Mutating a helical minibinder against a SUKH-3 domain-containing protein

The starting design is a 64-residue minibinder that lays two helices and their connecting loop against its target, a SUKH-3 domain-containing protein from Nocardiopsis.

Target sequence: MSSDALGAMKSAGWYSGIFLKDAESWYGELCGMGYAENQLALEFLQELGGLVVGPVENEDAYFINYEPLNVDPFSADAMGVSFFEEMSVLVQEPCFPVGEWLSYSSVFLTVSGRMMAGGLGYVWLLGDSPEEGVQQAVMADRDLVCIHADNGLPPWP

Starting binder sequence: MSEKEEFLKLFIEKLKEDLEKLPERVKELKEGHYKDKTEEEIFIMIAKRYLRALKRAIEYAKSD

Structure prediction before any mutation:
Amino acid sequence: MSSDALGAMKSAGWYSGIFLKDAESWYGELCGMGYAENQLALEFLQELGGLVVGPVENEDAYFINYEPLNVDPFSADAMGVSFFEEMSVLVQEPCFPVGEWLSYSSVFLTVSGRMMAGGLGYVWLLGDSPEEGVQQAVMADRDLVCIHADNGLPPWP
Amino acid sequence: MSEKEEFLKLFIEKLKEDLEKLPERVKELKEGHYKDKTEEEIFIMIAKRYLRALKRAIEYAKSD
Repeated sequence: MSSDALGAMKSAGWYSGIFLKDAESWYGELCGMGYAENQLALEFLQELGGLVVGPVENEDAYFINYEPLNVDPFSADAMGVSFFEEMSVLVQEPCFPVGEWLSYSSVFLTVSGRMMAGGLGYVWLLGDSPEEGVQQAVMADRDLVCIHADNGLPPWP
Repeated sequence: MSEKEEFLKLFIEKLKEDLEKLPERVKELKEGHYKDKTEEEIFIMIAKRYLRALKRAIEYAKSD
């Protein structure tokens, strides 16, 4: 993880060895709503749950990002379990909500640890791991990969 | 119609679909995690998300 992205995490309240006790309760509540168990999502929430990270101003950004990564799985769940069931079919593995990004997208982790953002007919790949996903969401330091766009719409942003 | 105008039209249609479901979703959220909020507070919280999304879509549609 770059020093600027790590700095943004620290500014949000992260520190090495952080363990957010409320995360297990949130995780249990979400599993009770119907989300499949995802150990990587639990660990992610234990590290970053409840934090609002970045964005970082980046002169070399690959896309415009004015919004922080908001690690609030209940904000991500605003469209409900049925939305994430659709995402699970689309990306071919179970999806677990972990946050909100770009105002309209729900951020989720797949069971294999891919981090994605979806909403309003778009699905983006943020990273093949939670660390890569946070780096991308905060820094916009590589192309944003569009997995899906409804009705043949061009990738955006 | 330009490509960006067509994008904005389709984006608004998706937004409208989501907003039509919002009152029912607010009631579900009121019964669960957000039970200490009023339905009006929950609605505003989610509606602000869609308002910001519309602003971004308009900015994209106006760009070169």

At one end of the interface, binder Phe7, Phe11 and Tyr60 gather around target Trp156. In the middle, binder Arg49, Arg52 and Arg56 meet the target stretch from Glu100 to Ser105. At the other end, binder Arg25, His33, Tyr34 and Ile46 lie along the target helix that carries Phe74, Asp77 and Ala78.

All structures and changes in binding described here are computed by a model, and none is measured. Each step mutates the best binder so far, called the reference, and is compared with it.

Step 1. Alanine 53 to leucine comes out behind in the prediction. The alanine, on the second helix, rests against target Tyr104, whereas the mutant cannot be placed on the target with confidence. A likely reading is that this spot has room for a methyl group but not for a larger, branched side chain.

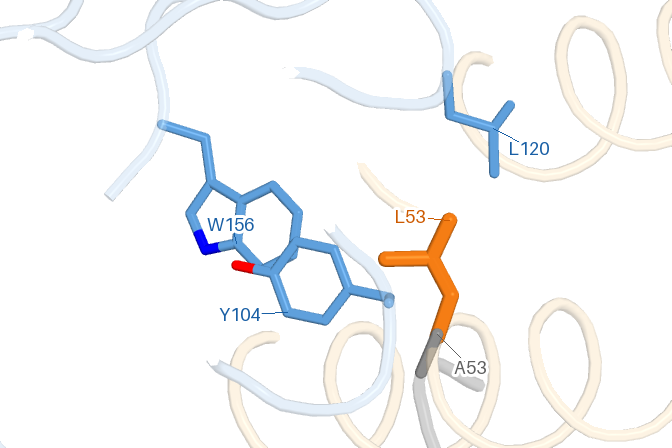
Alanine 53 to leucine, with the old side chain in gray, the new one in orange, and target Tyr104, Leu120 and Trp156 in blue. These views use one predicted model apiece and draw its polar contacts as dashes; the discussion ignores those that don't recur across predictions.

Step 2. Arginine 52 to threonine leaves predicted binding about the same. This second-helix position gives up a salt bridge to target Glu100 and touches target Ser103 instead. Either the charge pair adds little or the new contact makes up for it. The reference keeps its arginine.

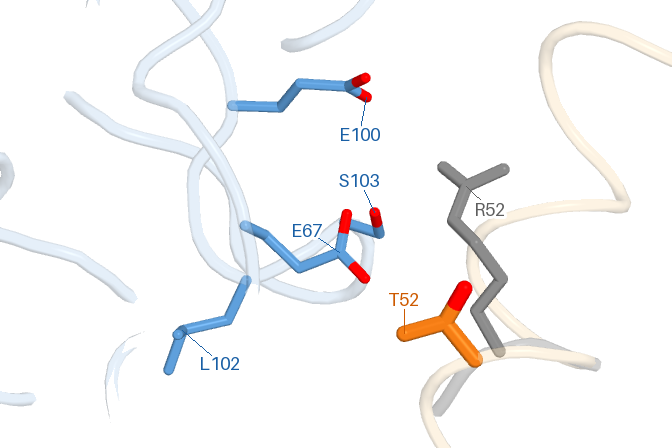
Arginine 52 to threonine, near target Glu67, Glu100, Leu102 and Ser103.

Step 3. Histidine 33 to proline is predicted to bind more weakly. From the binder's loop, the histidine hydrogen-bonds to target Glu29 and leans on target Phe74. The mutant has no dependable bound structure, but proline cannot donate that hydrogen bond and also restricts the backbone, so either effect could be responsible.

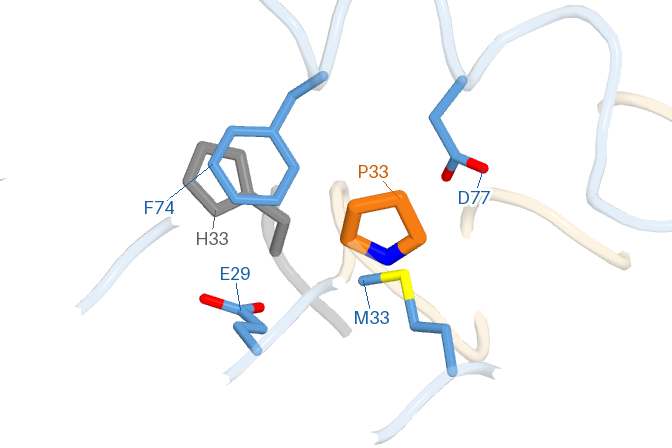
Histidine 33 to proline, beside target Glu29, Met33, Phe74 and Asp77.

Step 4. Leucine 10 to asparagine comes out level with the reference and is not kept. Both side chains reach from the first helix to target Leu153. Since a polar amide serves about as well as leucine, this contact seems to depend little on hydrophobic burial.

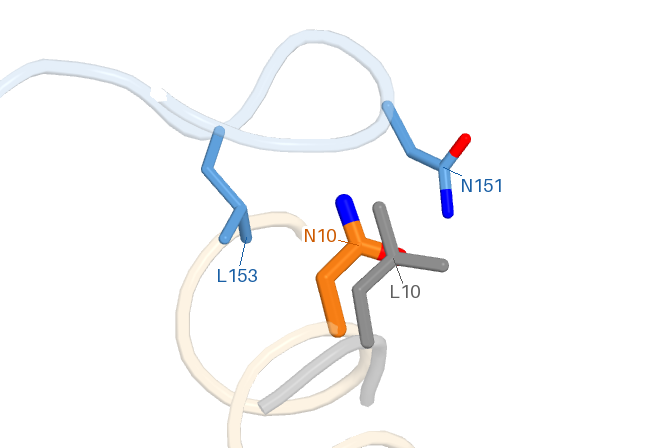
Leucine 10 to asparagine, with target Asn151 and Leu153.

Step 5. Tyrosine 50 to tryptophan makes no appreciable difference to the prediction. The tyrosine, on the second helix, only grazes target Met79 and Leu120. The larger indole settles against both, and binder Ala53 gains a contact with target Ser103. The fuller packing does not explain the unchanged result, and tyrosine stays.

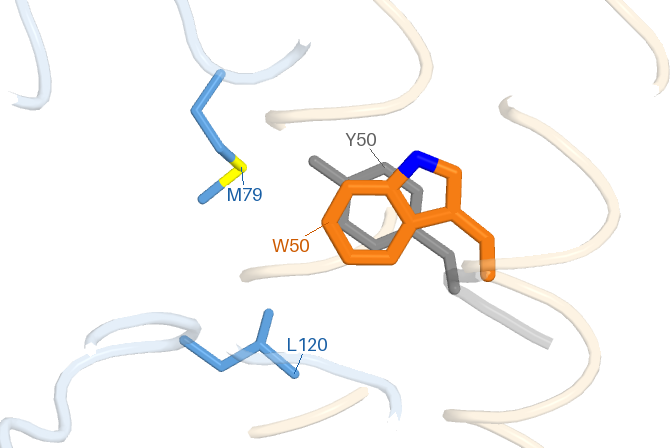
Tyrosine 50 to tryptophan, next to target Met79 and Leu120.

Step 6. Proline 23 to glutamate is predicted to bind about as well as the reference. Neither residue makes lasting contact with the target from this first-helix position, which may be why the exchange matters so little. Elsewhere, binder Ala57 comes to rest on target Trp156. The mutation is not carried forward.

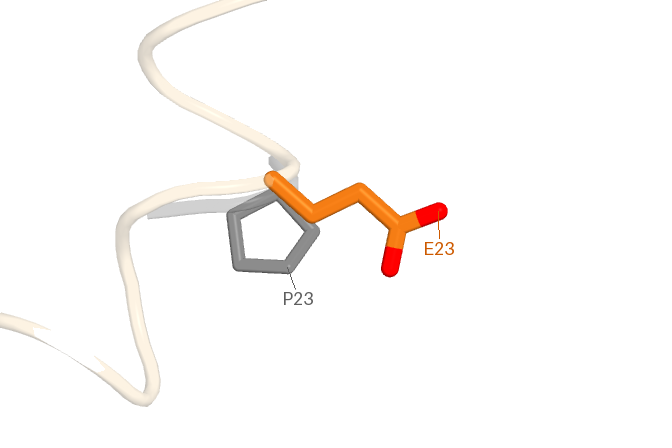
Proline 23 to glutamate, with no target residue near enough to be drawn.

Step 7. Phenylalanine 7 to tyrosine, arginine 49 to lysine, tyrosine 50 to phenylalanine and arginine 56 to lysine together come out behind in the prediction. In the reference, binder Phe7 touches target Tyr122 and Trp156. Binder Arg49 hydrogen-bonds to the target backbone at Ser75, Ser103, Tyr104 and Ser105, and binder Arg56 does so at Ile64. Lysine keeps the charge but lacks arginine's flat spread of hydrogen-bond donors, which may matter here. However, the mutant's placement is uncertain, and no single mutation can be blamed.

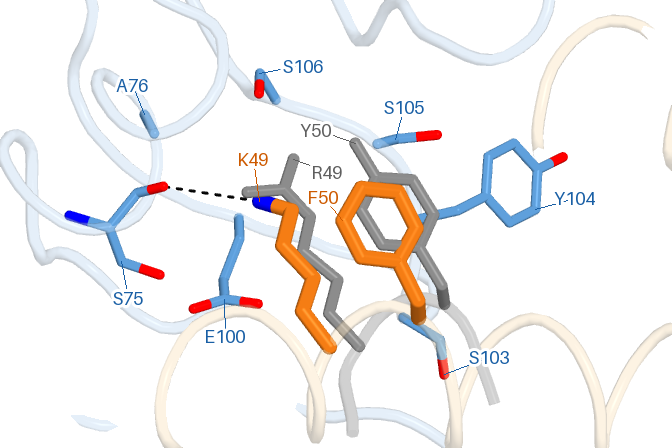
Arginine 49 to lysine and tyrosine 50 to phenylalanine, with target residues including Ser75, Glu100 and Ser103 to Ser106.

Step 8. With aspartate 18 to methionine, arginine 49 to asparagine, arginine 52 to histidine and tyrosine 60 to leucine, the design is predicted to bind much more weakly. Binder Asp18 only skims the target, but both arginines engage target Glu100, and binder Tyr60 lies against target Trp156. No reliable complex emerges for the mutant. Shorter, largely neutral replacements for the arginines plausibly fail to reach their partners, though the four effects cannot be separated.

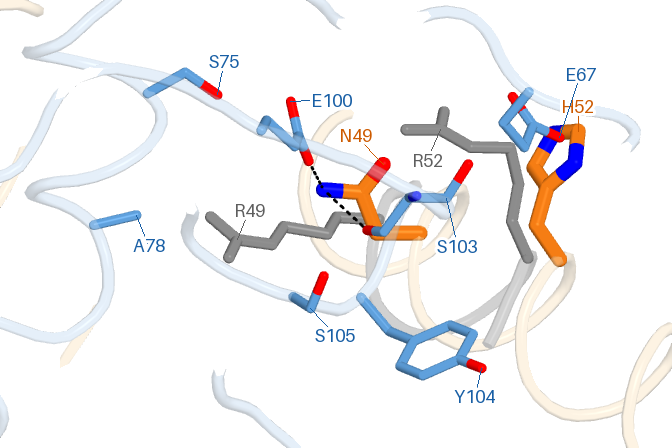
Arginine 49 to asparagine and arginine 52 to histidine, with target residues including Glu67, Ser75, Glu100 and Ser103.

Step 9. Glutamate 3 to leucine leaves the prediction essentially unchanged. Near the start of the first helix, the glutamate just brushes target Pro154, and the leucine finds no steady partner. Binder His33 also loses its hydrogen bond to target Glu29, which suggests that this bond alone does not account for step 3. The starting design remains the reference.

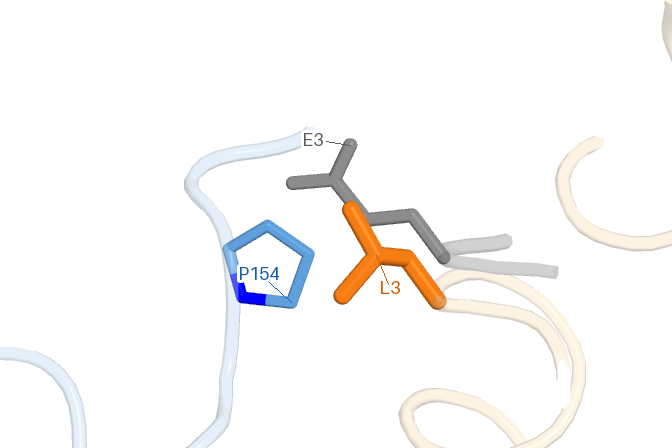
Glutamate 3 to leucine, near target Pro154.

Step 10. Phenylalanine 11 to valine, arginine 49 to histidine, alanine 53 to leucine and alanine 57 to phenylalanine together fall far behind in the prediction. The set removes the binder ring that meets target Leu120 and Trp156, replaces the backbone-binding arginine, and adds bulk beside target Tyr104 and Trp156. The model cannot say with confidence how this mutant sits. Leucine at 53 is unfavorable alone in step 1, but its share of this larger loss is unknown.

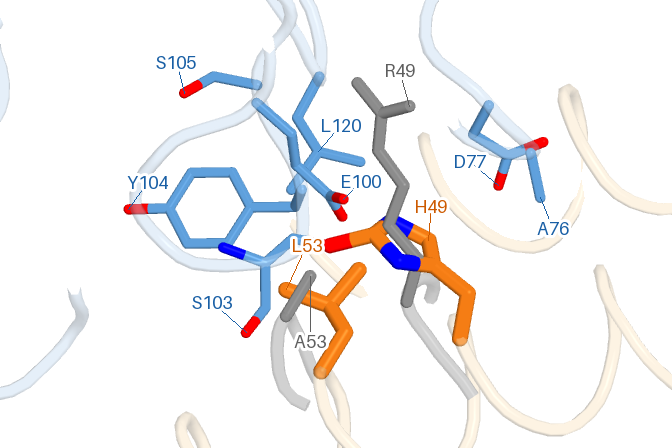
Arginine 49 to histidine and alanine 53 to leucine, with target residues including Glu100, Tyr104 and Leu120.

Step 11. Arginine 49 to valine is predicted to bind more weakly. This step isolates a second-helix position previously changed only in combination. The mutant yields no trustworthy contacts, but a short, nonpolar valine can neither hydrogen-bond through its side chain nor complement target Glu100. Loss of the arginine's polar network is the likely cause, and it would also fit steps 7, 8 and 10.

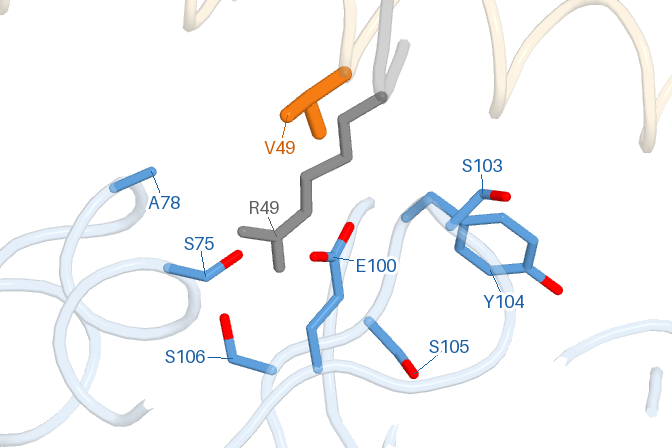
Arginine 49 to valine, with target residues including Ser75, Glu100 and Ser103 to Ser106.

Step 12. Phenylalanine 7 to glutamine, lysine 14 to glutamate, glutamate 28 to tyrosine and isoleucine 46 to leucine together come out ahead in the prediction. On the first helix, binder Glu28 has no regular partner, whereas Tyr28 hydrogen-bonds to target Asp77 and lies against it and Ala78. Binder Gln7 meets target Pro154 in place of Tyr122 and Trp156, and binder Leu46 keeps the contact with target Ala78. There are apparent costs: binder Glu14 puts a like charge beside target Asp150, where lysine forms a salt bridge, and binder Arg25 loses its bonds to target Asp77. The tyrosine may outweigh these, but it is not tested alone. All four mutations enter the reference.

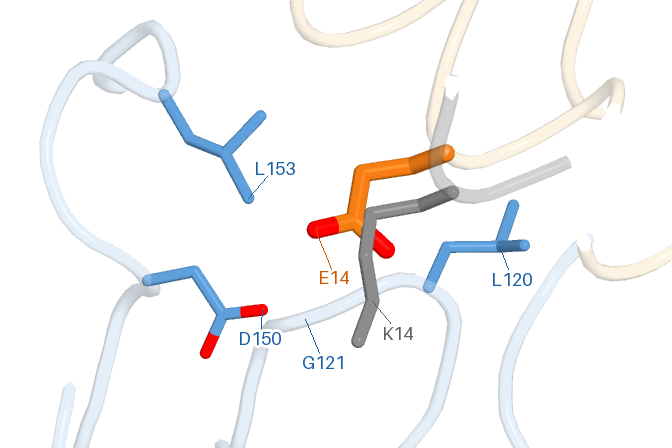
Lysine 14 to glutamate, near target Leu120, Gly121, Asp150 and Leu153.

Step 13. Combining leucine 8 to methionine, histidine 33 to valine, arginine 52 to histidine and arginine 56 to threonine greatly weakens predicted binding. Binder Met8 and Thr56 touch target Trp156, binder Val33 meets target Met33 and Phe74, and binder His52 hydrogen-bonds to target Glu67. Gone are the salt bridge to target Glu100 and the hydrogen bonds to target Glu29 and the Ile64 backbone. The new contacts appear to be poor substitutes, although the loss cannot be assigned to one mutation.

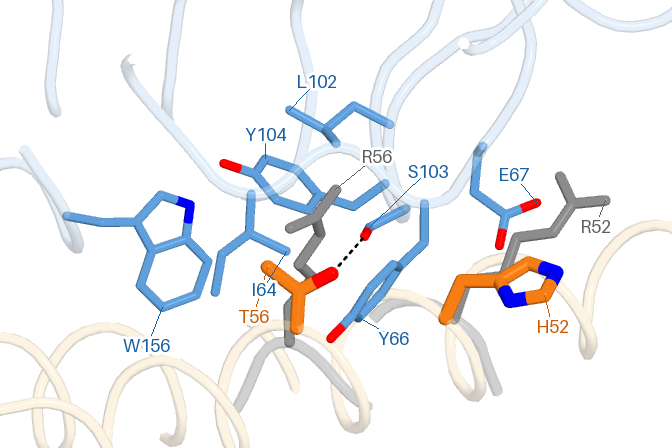
Arginine 52 to histidine and arginine 56 to threonine, with target residues including Ile64, Glu67, Ser103 and Trp156.

Step 14. Tyrosine 34 to arginine is predicted to bind much more tightly. In the reference, this loop tyrosine rests on target Phe74 and hydrogen-bonds to target Asp72. The arginine bonds to target Ser75 instead, and its positive charge may suit a surface bearing Asp72 and Asp77. Contacts also shift at the far end, where binder Glu3, Glu6 and Gln7 meet target Leu153 as binder Glu14 leaves it, so the gain may not be purely local. Arg34 joins the reference.

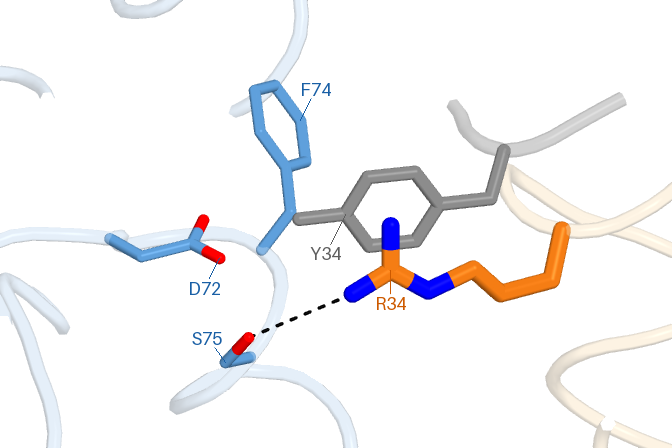
Tyrosine 34 to arginine, beside target Asp72, Phe74 and Ser75.

Step 15. Arginine 56 to isoleucine comes out far behind in the prediction. Both side chains reach from the second helix to target Leu102 and Trp156, but only arginine hydrogen-bonds to the target backbone at Ile64 and Pro157. Among other shifts, binder Arg34 loses its bond to target Ser75. Nonpolar contact alone seems insufficient at position 56, a reading consistent with the threonine in step 13.

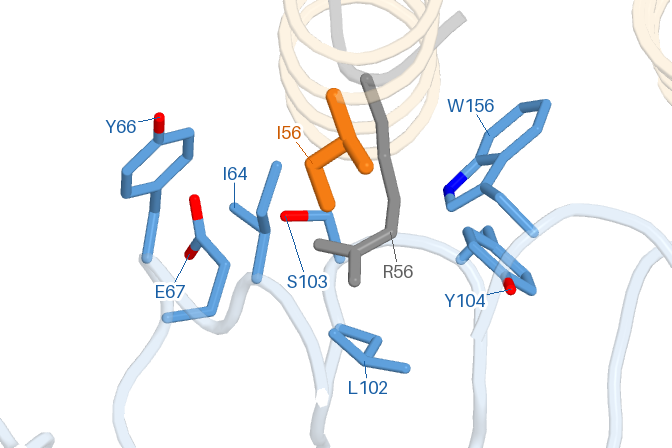
Arginine 56 to isoleucine, with target residues including Ile64, Leu102 and Trp156.

Step 16. Leucine 29 to asparagine is predicted to bind more tightly. Late in the first helix, the leucine touches target Ala78. Asparagine keeps that contact and adds a hydrogen bond to the same residue's backbone. Nearby, binder Arg25 gains a bond to the backbone of target Met79, binder His33 switches from target Asp77 to Glu29, and binder Arg34 moves from target Ser75 to the Phe74 backbone. A small amide probably suits the exposed backbone here, and the mutation is kept.

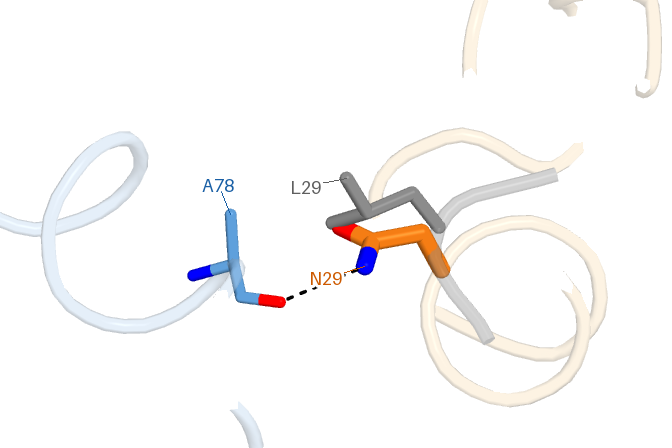
Leucine 29 to asparagine, next to target Ala78.

The design from step 16 is the best overall and is predicted to bind much more tightly than the starting design. Its new residues are Gln7, Glu14, Tyr28, Asn29, Arg34 and Leu46.

Final binder sequence: MSEKEEQLKLFIEELKEDLEKLPERVKYNKEGHRKDKTEEEIFIMLAKRYLRALKRAIEYAKSD

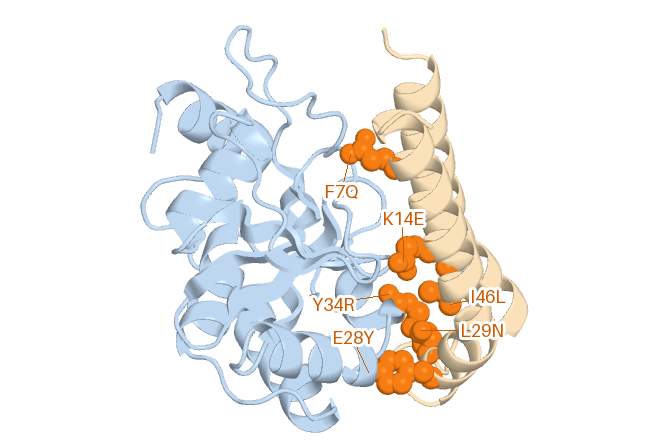
The final complex, with the target in pale blue, the binder in pale orange, and side chains that differ from the start as orange spheres.

For this target, the predictions favor a binder that hydrogen-bonds to exposed backbone. Arginines at binder positions 49 and 56 appear to anchor the center, beside a small alanine at 53 facing target Tyr104. Along the target helix from Phe74 to Met79, the favored binder residues are arginine at 34 and asparagine at 29, each supported by a single mutation, together with histidine at 33. Binder Tyr28 against target Asp77, and binder Phe11 and Tyr60 around target Trp156, supply aromatic contacts, though the evidence for them comes only from combined mutations.

The predictions tolerate the single substitutions tried at binder positions 3, 10, 23, 50 and 52, without gain. They disfavor added bulk at 53, proline at 33, and exchanging the arginine at 49 or 56 for a shorter nonpolar side chain.